Scientist: The antibody Fv covers a surface of helix and loop, with charged and nonpolar side chains, on a DUF615 domain-containing protein from Haliea sp.

The target is: MGKRNRARVAEADEPRPSKSARKRHMTALQELGEALTLLSDRQLAAVPLDDERLSLAVREARRIRQHGAKRRHLQYIGKLMRDIDATPIAEAVDKLDSPPPGLHKLMLYWREESAGDAVSSGDAWED

The starting Fv is: VH: EVQLEESGPELVKPGASVKISCKASGYKLTRGPINWLRQKPGQGLEWIGWVVTSGTYYNEKFKDKATLTADTSSSIVYMHLSSLTSDDNAVYFCTRFDFKKYKSYWGEGTLLTVSS VL: DILMTQTPLSLPVSLGDQASISCRSSQSLDDYGGDYDLEWYLQKPGQSPTLLIYKASNRRSGVPDRFSGSGSGTDFTLKISRVEAEDLGVYYCFQGASLPLTFGAGTKLEVK

The two are predicted to dock like this:
């Protein structure tokens, strides 16, 4: 049963995160995306925004003055964050302002997530 | 230690083009942008643009004059300047900023002389 | 474009005097969590510029404490409490908040 390009020794289901953990993760993605819109253009260039849609959306957010339009645009950014690997982005932001006063709790979440991702991504999976 | 090494001085004729290089040693180009600046004799600093792995950004003033490229495998950034005139006489700097250390790294500058 | 206006453009001093250099931006720079991507550089003759102050008020490591930066919004100031000969040169303010990146025109600090 070890076919597939990522063969496994056993077909055990991975533990599913609780509904609370999934909600915290989605909130953390939204908050990270919003934090990107607070960076200067020079700071933002140091963040690995390889996704062109996300990069453009973050830069456009800075030009939106109307509160309702800005709020909708930030929600769009949050949706884009769900489609990418946010760990490198969080690491780059943490390096800019560590520990940042307004971002301390968010950076703690992502530091813990990076440690968990490193363990789960240890590639021993391909079982 | 991070170092930025620019190509040497250039003496060119009007109408020619030139390509200036900036080699980043001790650091990967993927870690942030390399900027190019111009300083005409006795004048201030002007930002030309930057290169990051996701693309290039230009000051509109230089959009028809400068083309920035990068070879990420060798960590070299290039600036091509076209249709040179005496107005392009200047020192050209490459520079990089590290937001963790709050440290700026500067090349020594490349003197460009366009002589009739 | 954010225009950075420095005053004065030339600042003659006697050594030991205090010097004060002003930088005003055409738009507020305080959009970034209360931090400013506003820097001060010194360029000595024949050299590349060197960073003195980052985030408007923080001295870079190794910069003497006679240099201080202050300000917020659109108005920023660099002060040198006792000018020494090694401080002579051209001072530039710089904003990294919004593309294109822009510098002030420079302030030449020179002996009277």
């Amino acid at each position: 049963m070890g076919k597939r390009n990522r063969a496994r020794v056993a077909e055990a289901d991975e533990p599913r995160p609780s509904k609370s953990a999934r909600k915290r993760h989605m909130t953390a993605l939204q908050e990270l995306g919003e934090a990107l819109t607070l960076l200067s253009d020079r700071q933002l260039a140091a963040v690995p925004l390889d996704d062109e849609r996300l990069s453009l959306a973050v830069r456009e957010a800075r030009r939106i003055r109307q509160h309702g339009a800005k709020r909708r645009h930030l929600q769009y950014i949050g949706k884009l964050m769900r489609d990418i690997d946010a760990t490198p982005i969080a690491e780059a932001v943490d390096k800019l302002d560590s520990p940042p006063p307004g971002l301390h709790k968010l950076m703690l979440y992502w530091r813990e997530e990076s440690a968990g991702d490193a363990v789960s991504s240890g590639d021993a999976w391909e079982d | 230690e991070v170092q930025l090494e620019e190509s040497g001085p250039e003496l060119v004729k009007p109408g020619a083009s030139v390509k200036i290089s900036c080699k980043a040693s001790g650091y990967k180009l993927t870690r942030g942008p390399i900027n190019w600046l111009r300083q005409k004799p006795g004048q201030g600093l002007e930002w030309i643009g930057w290169v990051v792995t996701s693309g290039t950004y230009y000051n509109e003033k230089f959009k028809d004059k400068a083309t920035l490229t990068a070879d990420t495998s060798s960590s070299i950034v290039y600036m091509h300047l076209s249709s040179l005139t005496s107005d392009d006489n200047a020192v050209y700097f490459c520079t990089r900023f590290d937001f963790k250390k709050y440290k700026s790294y500067w090349g020594e500058g490349t003197l460009l002389t366009v002589s009739s | 474009d954010i225009l950075m206006t420095q005053t004065p453009l030339s600042l003659p001093v006697s050594l030991g005097d205090q010097a004060s250099i002003s930088c005003r931006s055409s738009q507020s720079l305080d959009d970034y969590g209360g931090d400013y991507d506003l820097e001060w550089y010194l360029q000595k003759p024949g050299q590349s510029p060197t960073l003195l102050i980052y985030k408007a008020s923080n001295r870079r490591s190794g910069v003497p404490d006679r240099f201080s930066g202050s300000g917020s919004g659109t108005d920023f100031t660099l002060k040198i409490s006792r000018v020494e000969a090694e401080d002579l040169g051209v001072y530039y303010c710089f904003q990294g908040a919004s593309l294109p990146l822009t510098f002030g025109a420079g302030t030449k600090l020179e002996v009277k």

How should I read the comparisons?

Colleague: All structures and binding outcomes here are computed, not measured. HC and LC mark the antibody's heavy and light chains, each numbered sequentially; residues without a chain label are the target's. The baseline is the best design so far.

Scientist: HC Y102 grazes Q43 and D97, and LC L101 packs against R42. What does HC Y102H + LC L101F do?

Colleague: Predicted binding is sharply reduced. No reliable pose emerges, and the two effects cannot be separated.

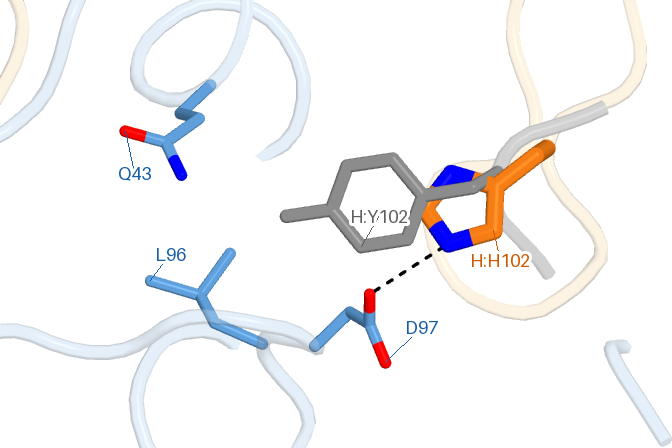
HC Y102H near Q43, L96 and D97, with the old side chain gray, the new one orange and target residues blue. Only one of the repeated predictions is pictured each time, with dashes for its possible hydrogen bonds; the discussion ignores those that don't recur across predictions.

Scientist: HC V52 only brushes A45, while LC L99 rests on D41 and makes a backbone hydrogen bond to it. What about HC V52R + LC L99E?

Colleague: This design is superior by the score and becomes the baseline. The arginine reaches the backbone of A45 and A46 with hydrogen bonds and packs on P48. The glutamate keeps the D41 contacts, despite their like charges, and forms a salt bridge with R59. Either substitution could account for the gain.

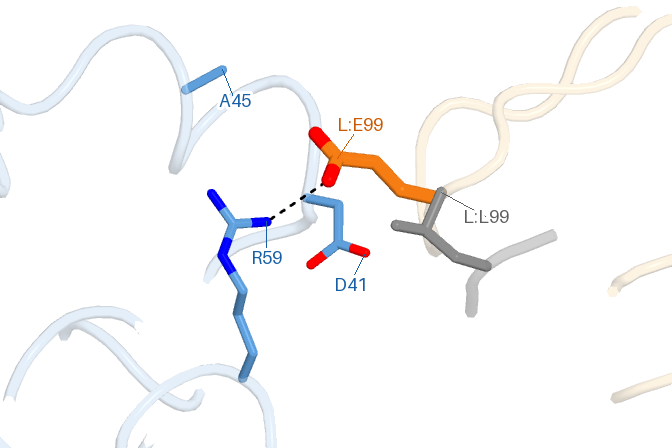
LC L99E with D41, A45 and R59.

Scientist: Next is HC F99L + LC D31V + LC E39Y. HC F99 packs on R42, Q43 and L96, LC D31 has no steady contact, and LC E39 pairs with R42.

Colleague: It is far inferior by the score, with no dependable pose. Tyrosine cannot replace the salt bridge to R42, which is one possible cause.

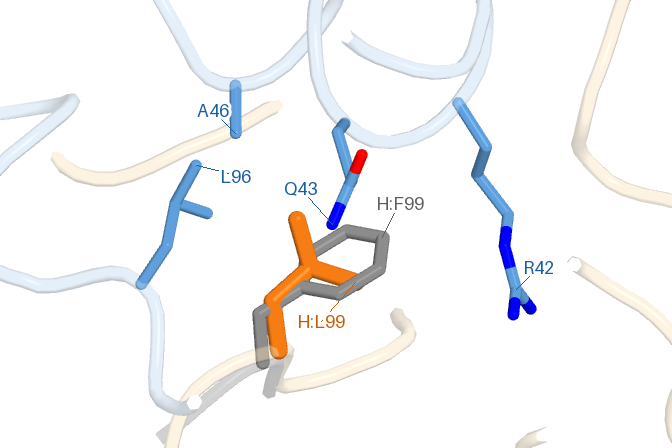
HC F99L overlaid on the baseline pose, with R42, Q43, A46 and L96.

Scientist: HC F97 also lies against R42. How does HC F97L fare alone?

Colleague: Predicted binding is greatly reduced, and the pose becomes uncertain. Arginine's flat, charged end stacks well on aromatic rings, which leucine probably cannot imitate.

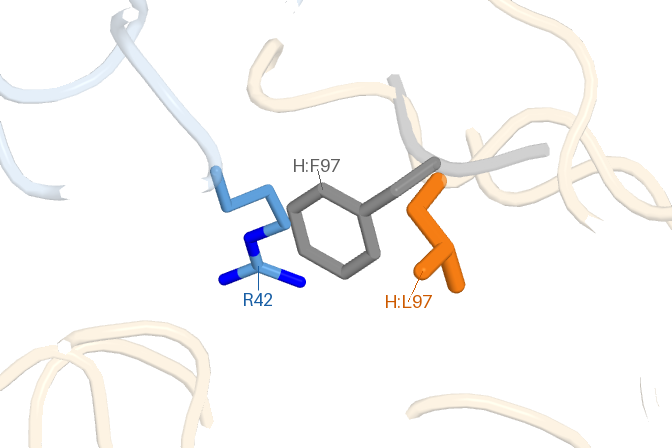
HC F97L with R42.

Scientist: And HC R31K + HC F99L? HC R31 sits near the similarly charged K95, and HC F99 touches R42, Q43 and L96.

Colleague: Predicted binding is about unchanged, so the baseline stays. Lysine keeps the like charge, and leucine holds R42 and Q43 but loses L96. Its tolerance here suggests that the LC substitutions contributed to the earlier triple's loss.

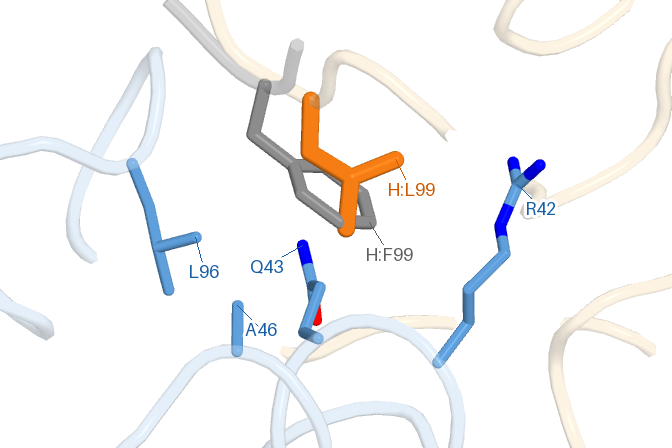
HC F99L with R42, Q43, A46 and L96.

Scientist: HC Y102 now packs on D97. What happens with HC Y102H by itself?

Colleague: Predicted binding is improved, and histidine is carried forward. It keeps the packing and adds a hydrogen bond to D97, plausibly suiting that carboxylate better. This casts suspicion on LC L101F in the first design, although the background differed.

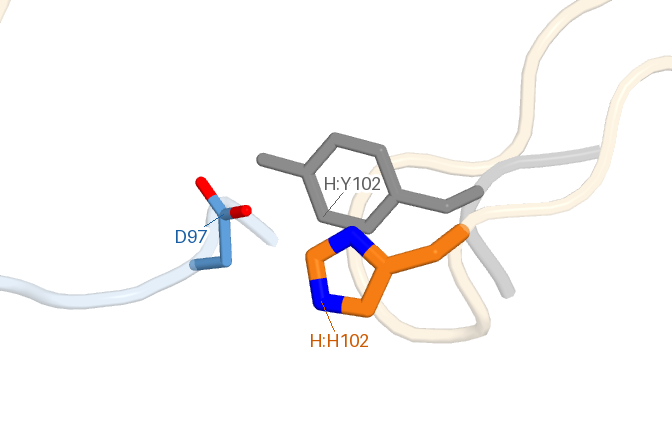
HC Y102H with D97.

Scientist: Consider HC P33E + LC D35Y. The proline sits on A45 and A46, and the aspartate has no consistent partner.

Colleague: By the score, this is much inferior. There is no trustworthy pose to inspect. A charge may suit those alanines poorly, but the tyrosine could also matter.

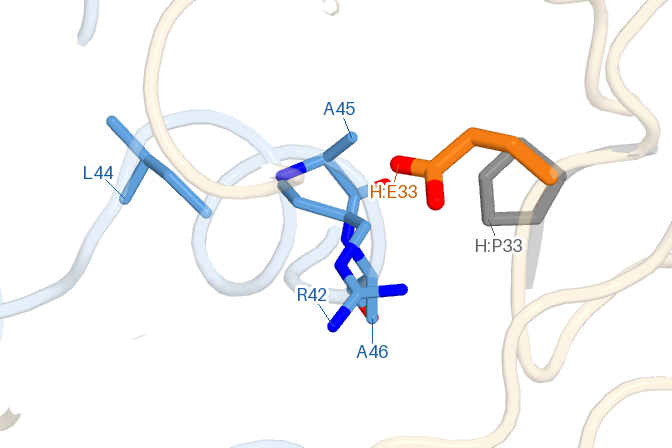
HC P33E overlaid on the baseline pose, with R42, L44, A45 and A46.

Scientist: What of HC F97Y + LC G33N + LC G96S? HC F97 packs on R42, LC G33 has no steady contact, and LC G96 hydrogen-bonds through its backbone to S40, D41 and R42.

Colleague: The design is superior by the score, and all three enter the baseline. Tyrosine and serine both pack on R42, with serine keeping the backbone bond to it, while asparagine skims S98, P99 and P101. LC Y32 gains a bond to the S98 backbone, though LC D37 loses its salt bridge with R42. A better fit around R42 and the proline-rich loop may explain it, but no single substitution can be credited.

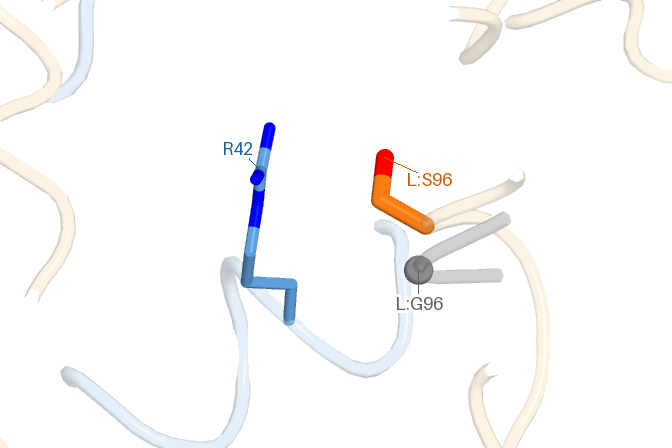
LC G96S with R42.

Scientist: HC Y27 has no regular contact, and HC F99 now touches R42, Q43, L96 and D97. Does HC Y27E + HC F99Y matter?

Colleague: Predicted binding is essentially unchanged, and neither is kept. The glutamate finds no partner, while the tyrosine adds hydrogen bonds to R42 and Q43. These may merely repay the cost of taking its hydroxyl out of water.

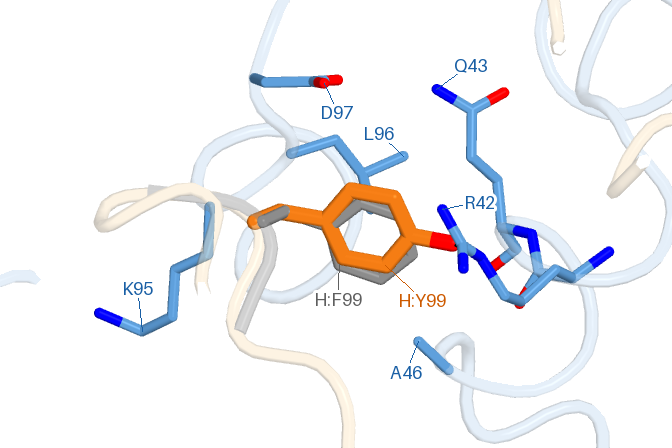
HC F99Y with R42, Q43, A46, K95, L96 and D97.

Scientist: HC R31 is still near K95, and LC D37 just grazes S40. What about HC R31I + LC D37E?

Colleague: The two designs are about level by the score, so the baseline stands. Isoleucine removes the like charge and glutamate packs on S40, but LC Y32 loses P101 and LC K55 loses its bond to S98. Gains and losses may cancel.

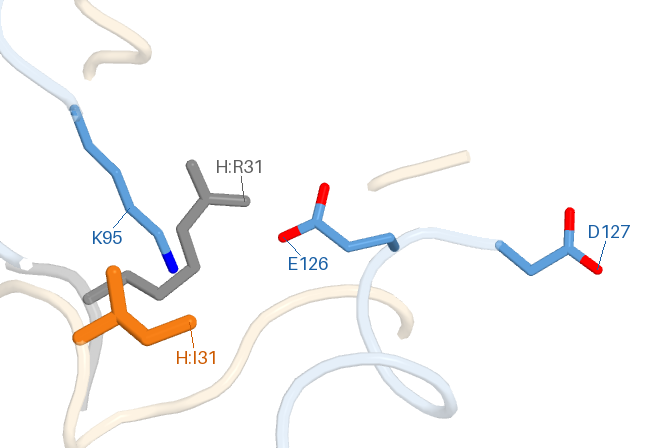
HC R31I with K95, E126 and D127.

Scientist: LC S96 packs on R42 and bonds to its backbone. How does LC S96W compare?

Colleague: It is inferior by the score. Tryptophan keeps that bond and packs on S40, R42 and Q43, so the contacts do not explain the loss. Its bulk may be awkward here.

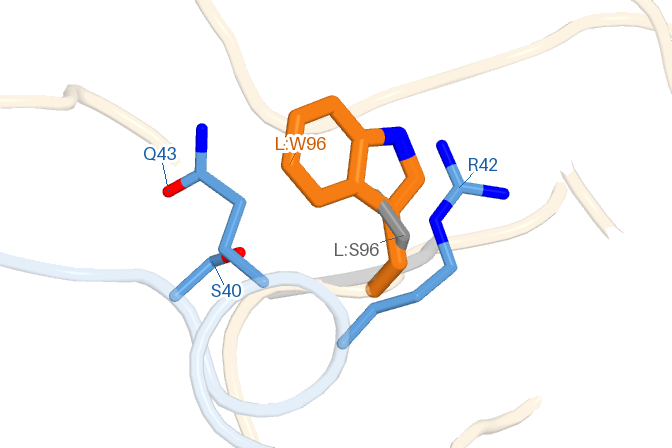
LC S96W with S40, R42 and Q43.

Scientist: Take HC P33Q alone, replacing the proline that lies on A45 and A46.

Colleague: Predicted binding is strongly reduced. Glutamine bonds to the R42 backbone and still touches A45, but A46 is lost and the pose shifts. Together with the glutamate design, this suggests that compact, rigid proline fits better than a long polar side chain.

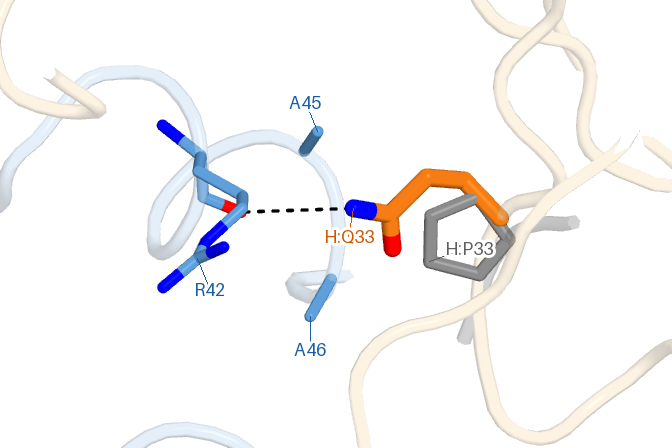
HC P33Q with R42, A45 and A46.

Scientist: HC Y97 packs against R42. What does the reversion HC Y97F do?

Colleague: It comes out far inferior by the score, without a credible pose. Phenylalanine served in earlier baselines, so the hydroxyl seems important in this background specifically. The contacts do not show why.

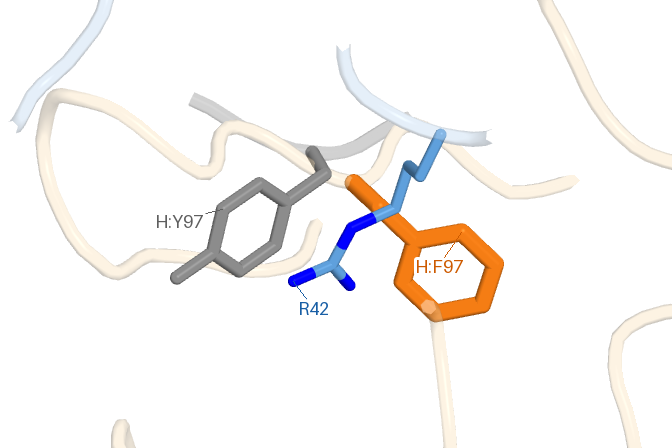
HC Y97F overlaid on the baseline pose, with R42.

Scientist: Then there is HC F99R + LC E39D + LC F94Q. All three old residues meet R42: HC F99 by packing, LC E39 by a salt bridge and LC F94 only lightly.

Colleague: Predicted binding is heavily reduced, and no pose is well defined. A positive charge near R42, a shorter acid and a lost ring could each disturb its surroundings.

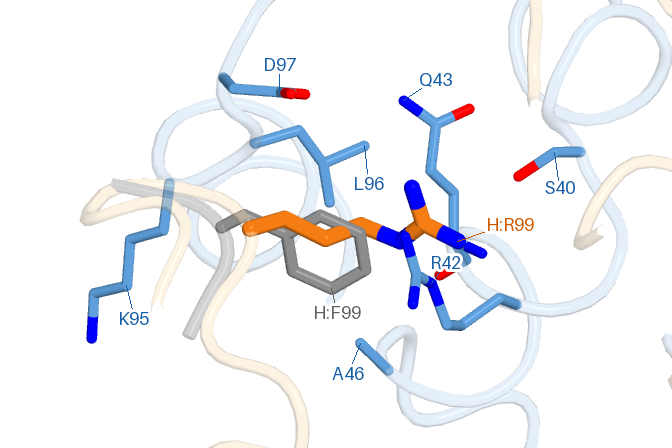
HC F99R overlaid on the baseline pose, with S40, R42, Q43, A46, K95, L96 and D97.

Scientist: And HC R52V + LC S96D + LC S98R? HC R52 holds A45, A46 and P48, LC S96 contacts R42, and LC S98 brushes D41.

Colleague: That design is markedly inferior by the score. Valine scarcely reaches A45. Aspartate gains a salt bridge with R42, while the new arginine bonds to the R62 backbone but sits near positive R63. The pose moves, and HC contacts with D50, D94 and K95 disappear, which probably outweighs the new bonds.

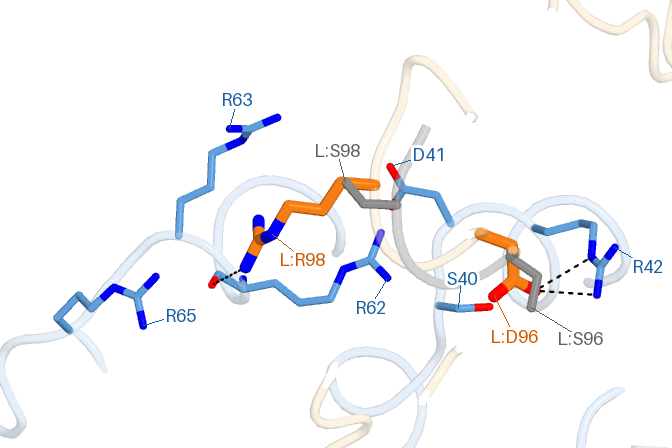
LC S96D and LC S98R with S40, D41, R42, R62, R63 and R65.

Scientist: LC Y32 covers L38, L39 and S98 through P101, and bonds to the S98 backbone. What about LC Y32W?

Colleague: Predicted binding is practically unchanged, and tyrosine stays. Tryptophan loses L39 and S98 but retains L38 and the three prolines, suggesting that either ring can serve there.

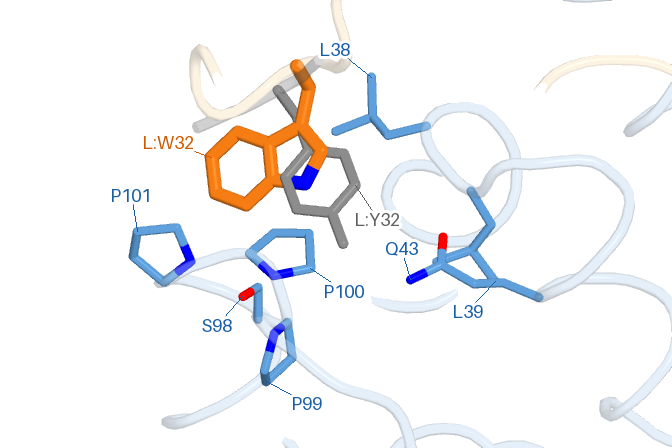
LC Y32W with L38, L39, Q43, S98, P99, P100 and P101.

Scientist: HC Y27 still has no steady partner. How does HC Y27T fare?

Colleague: It is roughly equal by the score and is not adopted. Threonine makes no lasting contact either, as expected outside the interface.

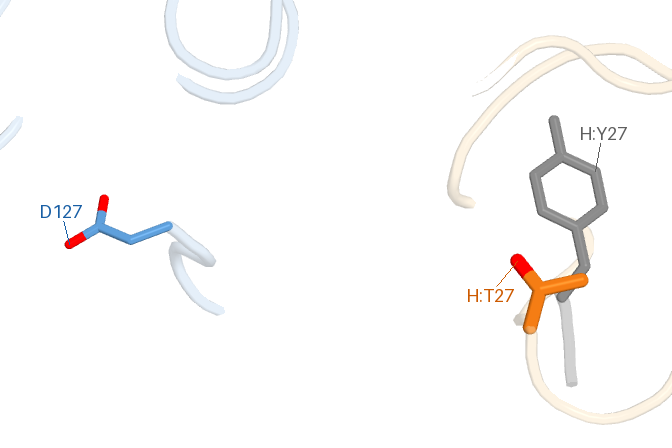
HC Y27T with D127.

Scientist: Which design is best overall?

Colleague: The one carrying HC V52R + HC F97Y + HC Y102H + LC G33N + LC G96S + LC L99E. It is far superior to the start by the score, with a confidently predicted interface.

Its sequence is: VH: EVQLEESGPELVKPGASVKISCKASGYKLTRGPINWLRQKPGQGLEWIGWVRTSGTYYNEKFKDKATLTADTSSSIVYMHLSSLTSDDNAVYFCTRYDFKKHKSYWGEGTLLTVSS VL: DILMTQTPLSLPVSLGDQASISCRSSQSLDDYNGDYDLEWYLQKPGQSPTLLIYKASNRRSGVPDRFSGSGSGTDFTLKISRVEAEDLGVYYCFQSASEPLTFGAGTKLEVK

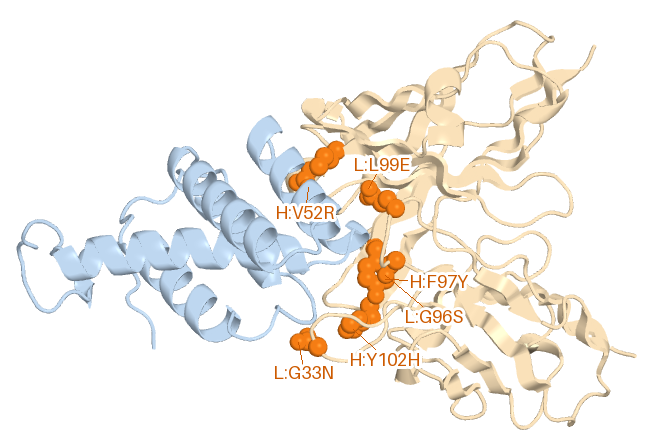
The final complex, with the target pale blue, the binder pale orange and side chains that differ from the start as orange spheres.

Scientist: What does this target want from a binder?

Colleague: The predictions favor enclosing R42 with tyrosine at HC 97, an uncharged packing residue at HC 99, glutamate at LC 39 and a small residue at LC 96, with LC backbone bonds to D41 and R42. Around that core, they favor proline at HC 33 on the two alanines, histidine at HC 102 beside D97, and an aromatic ring at LC 32 on the proline-rich loop. Arginine at HC 52 and glutamate at LC 99 are favored as a pair, while HC 27 and HC 31 appear tolerant.

They argue against leucine at HC 97, dropping that position's hydroxyl in the final background, long polar residues at HC 33 and tryptophan at LC 96. Extra contacts alone do not ensure better predicted binding, especially when the pose moves.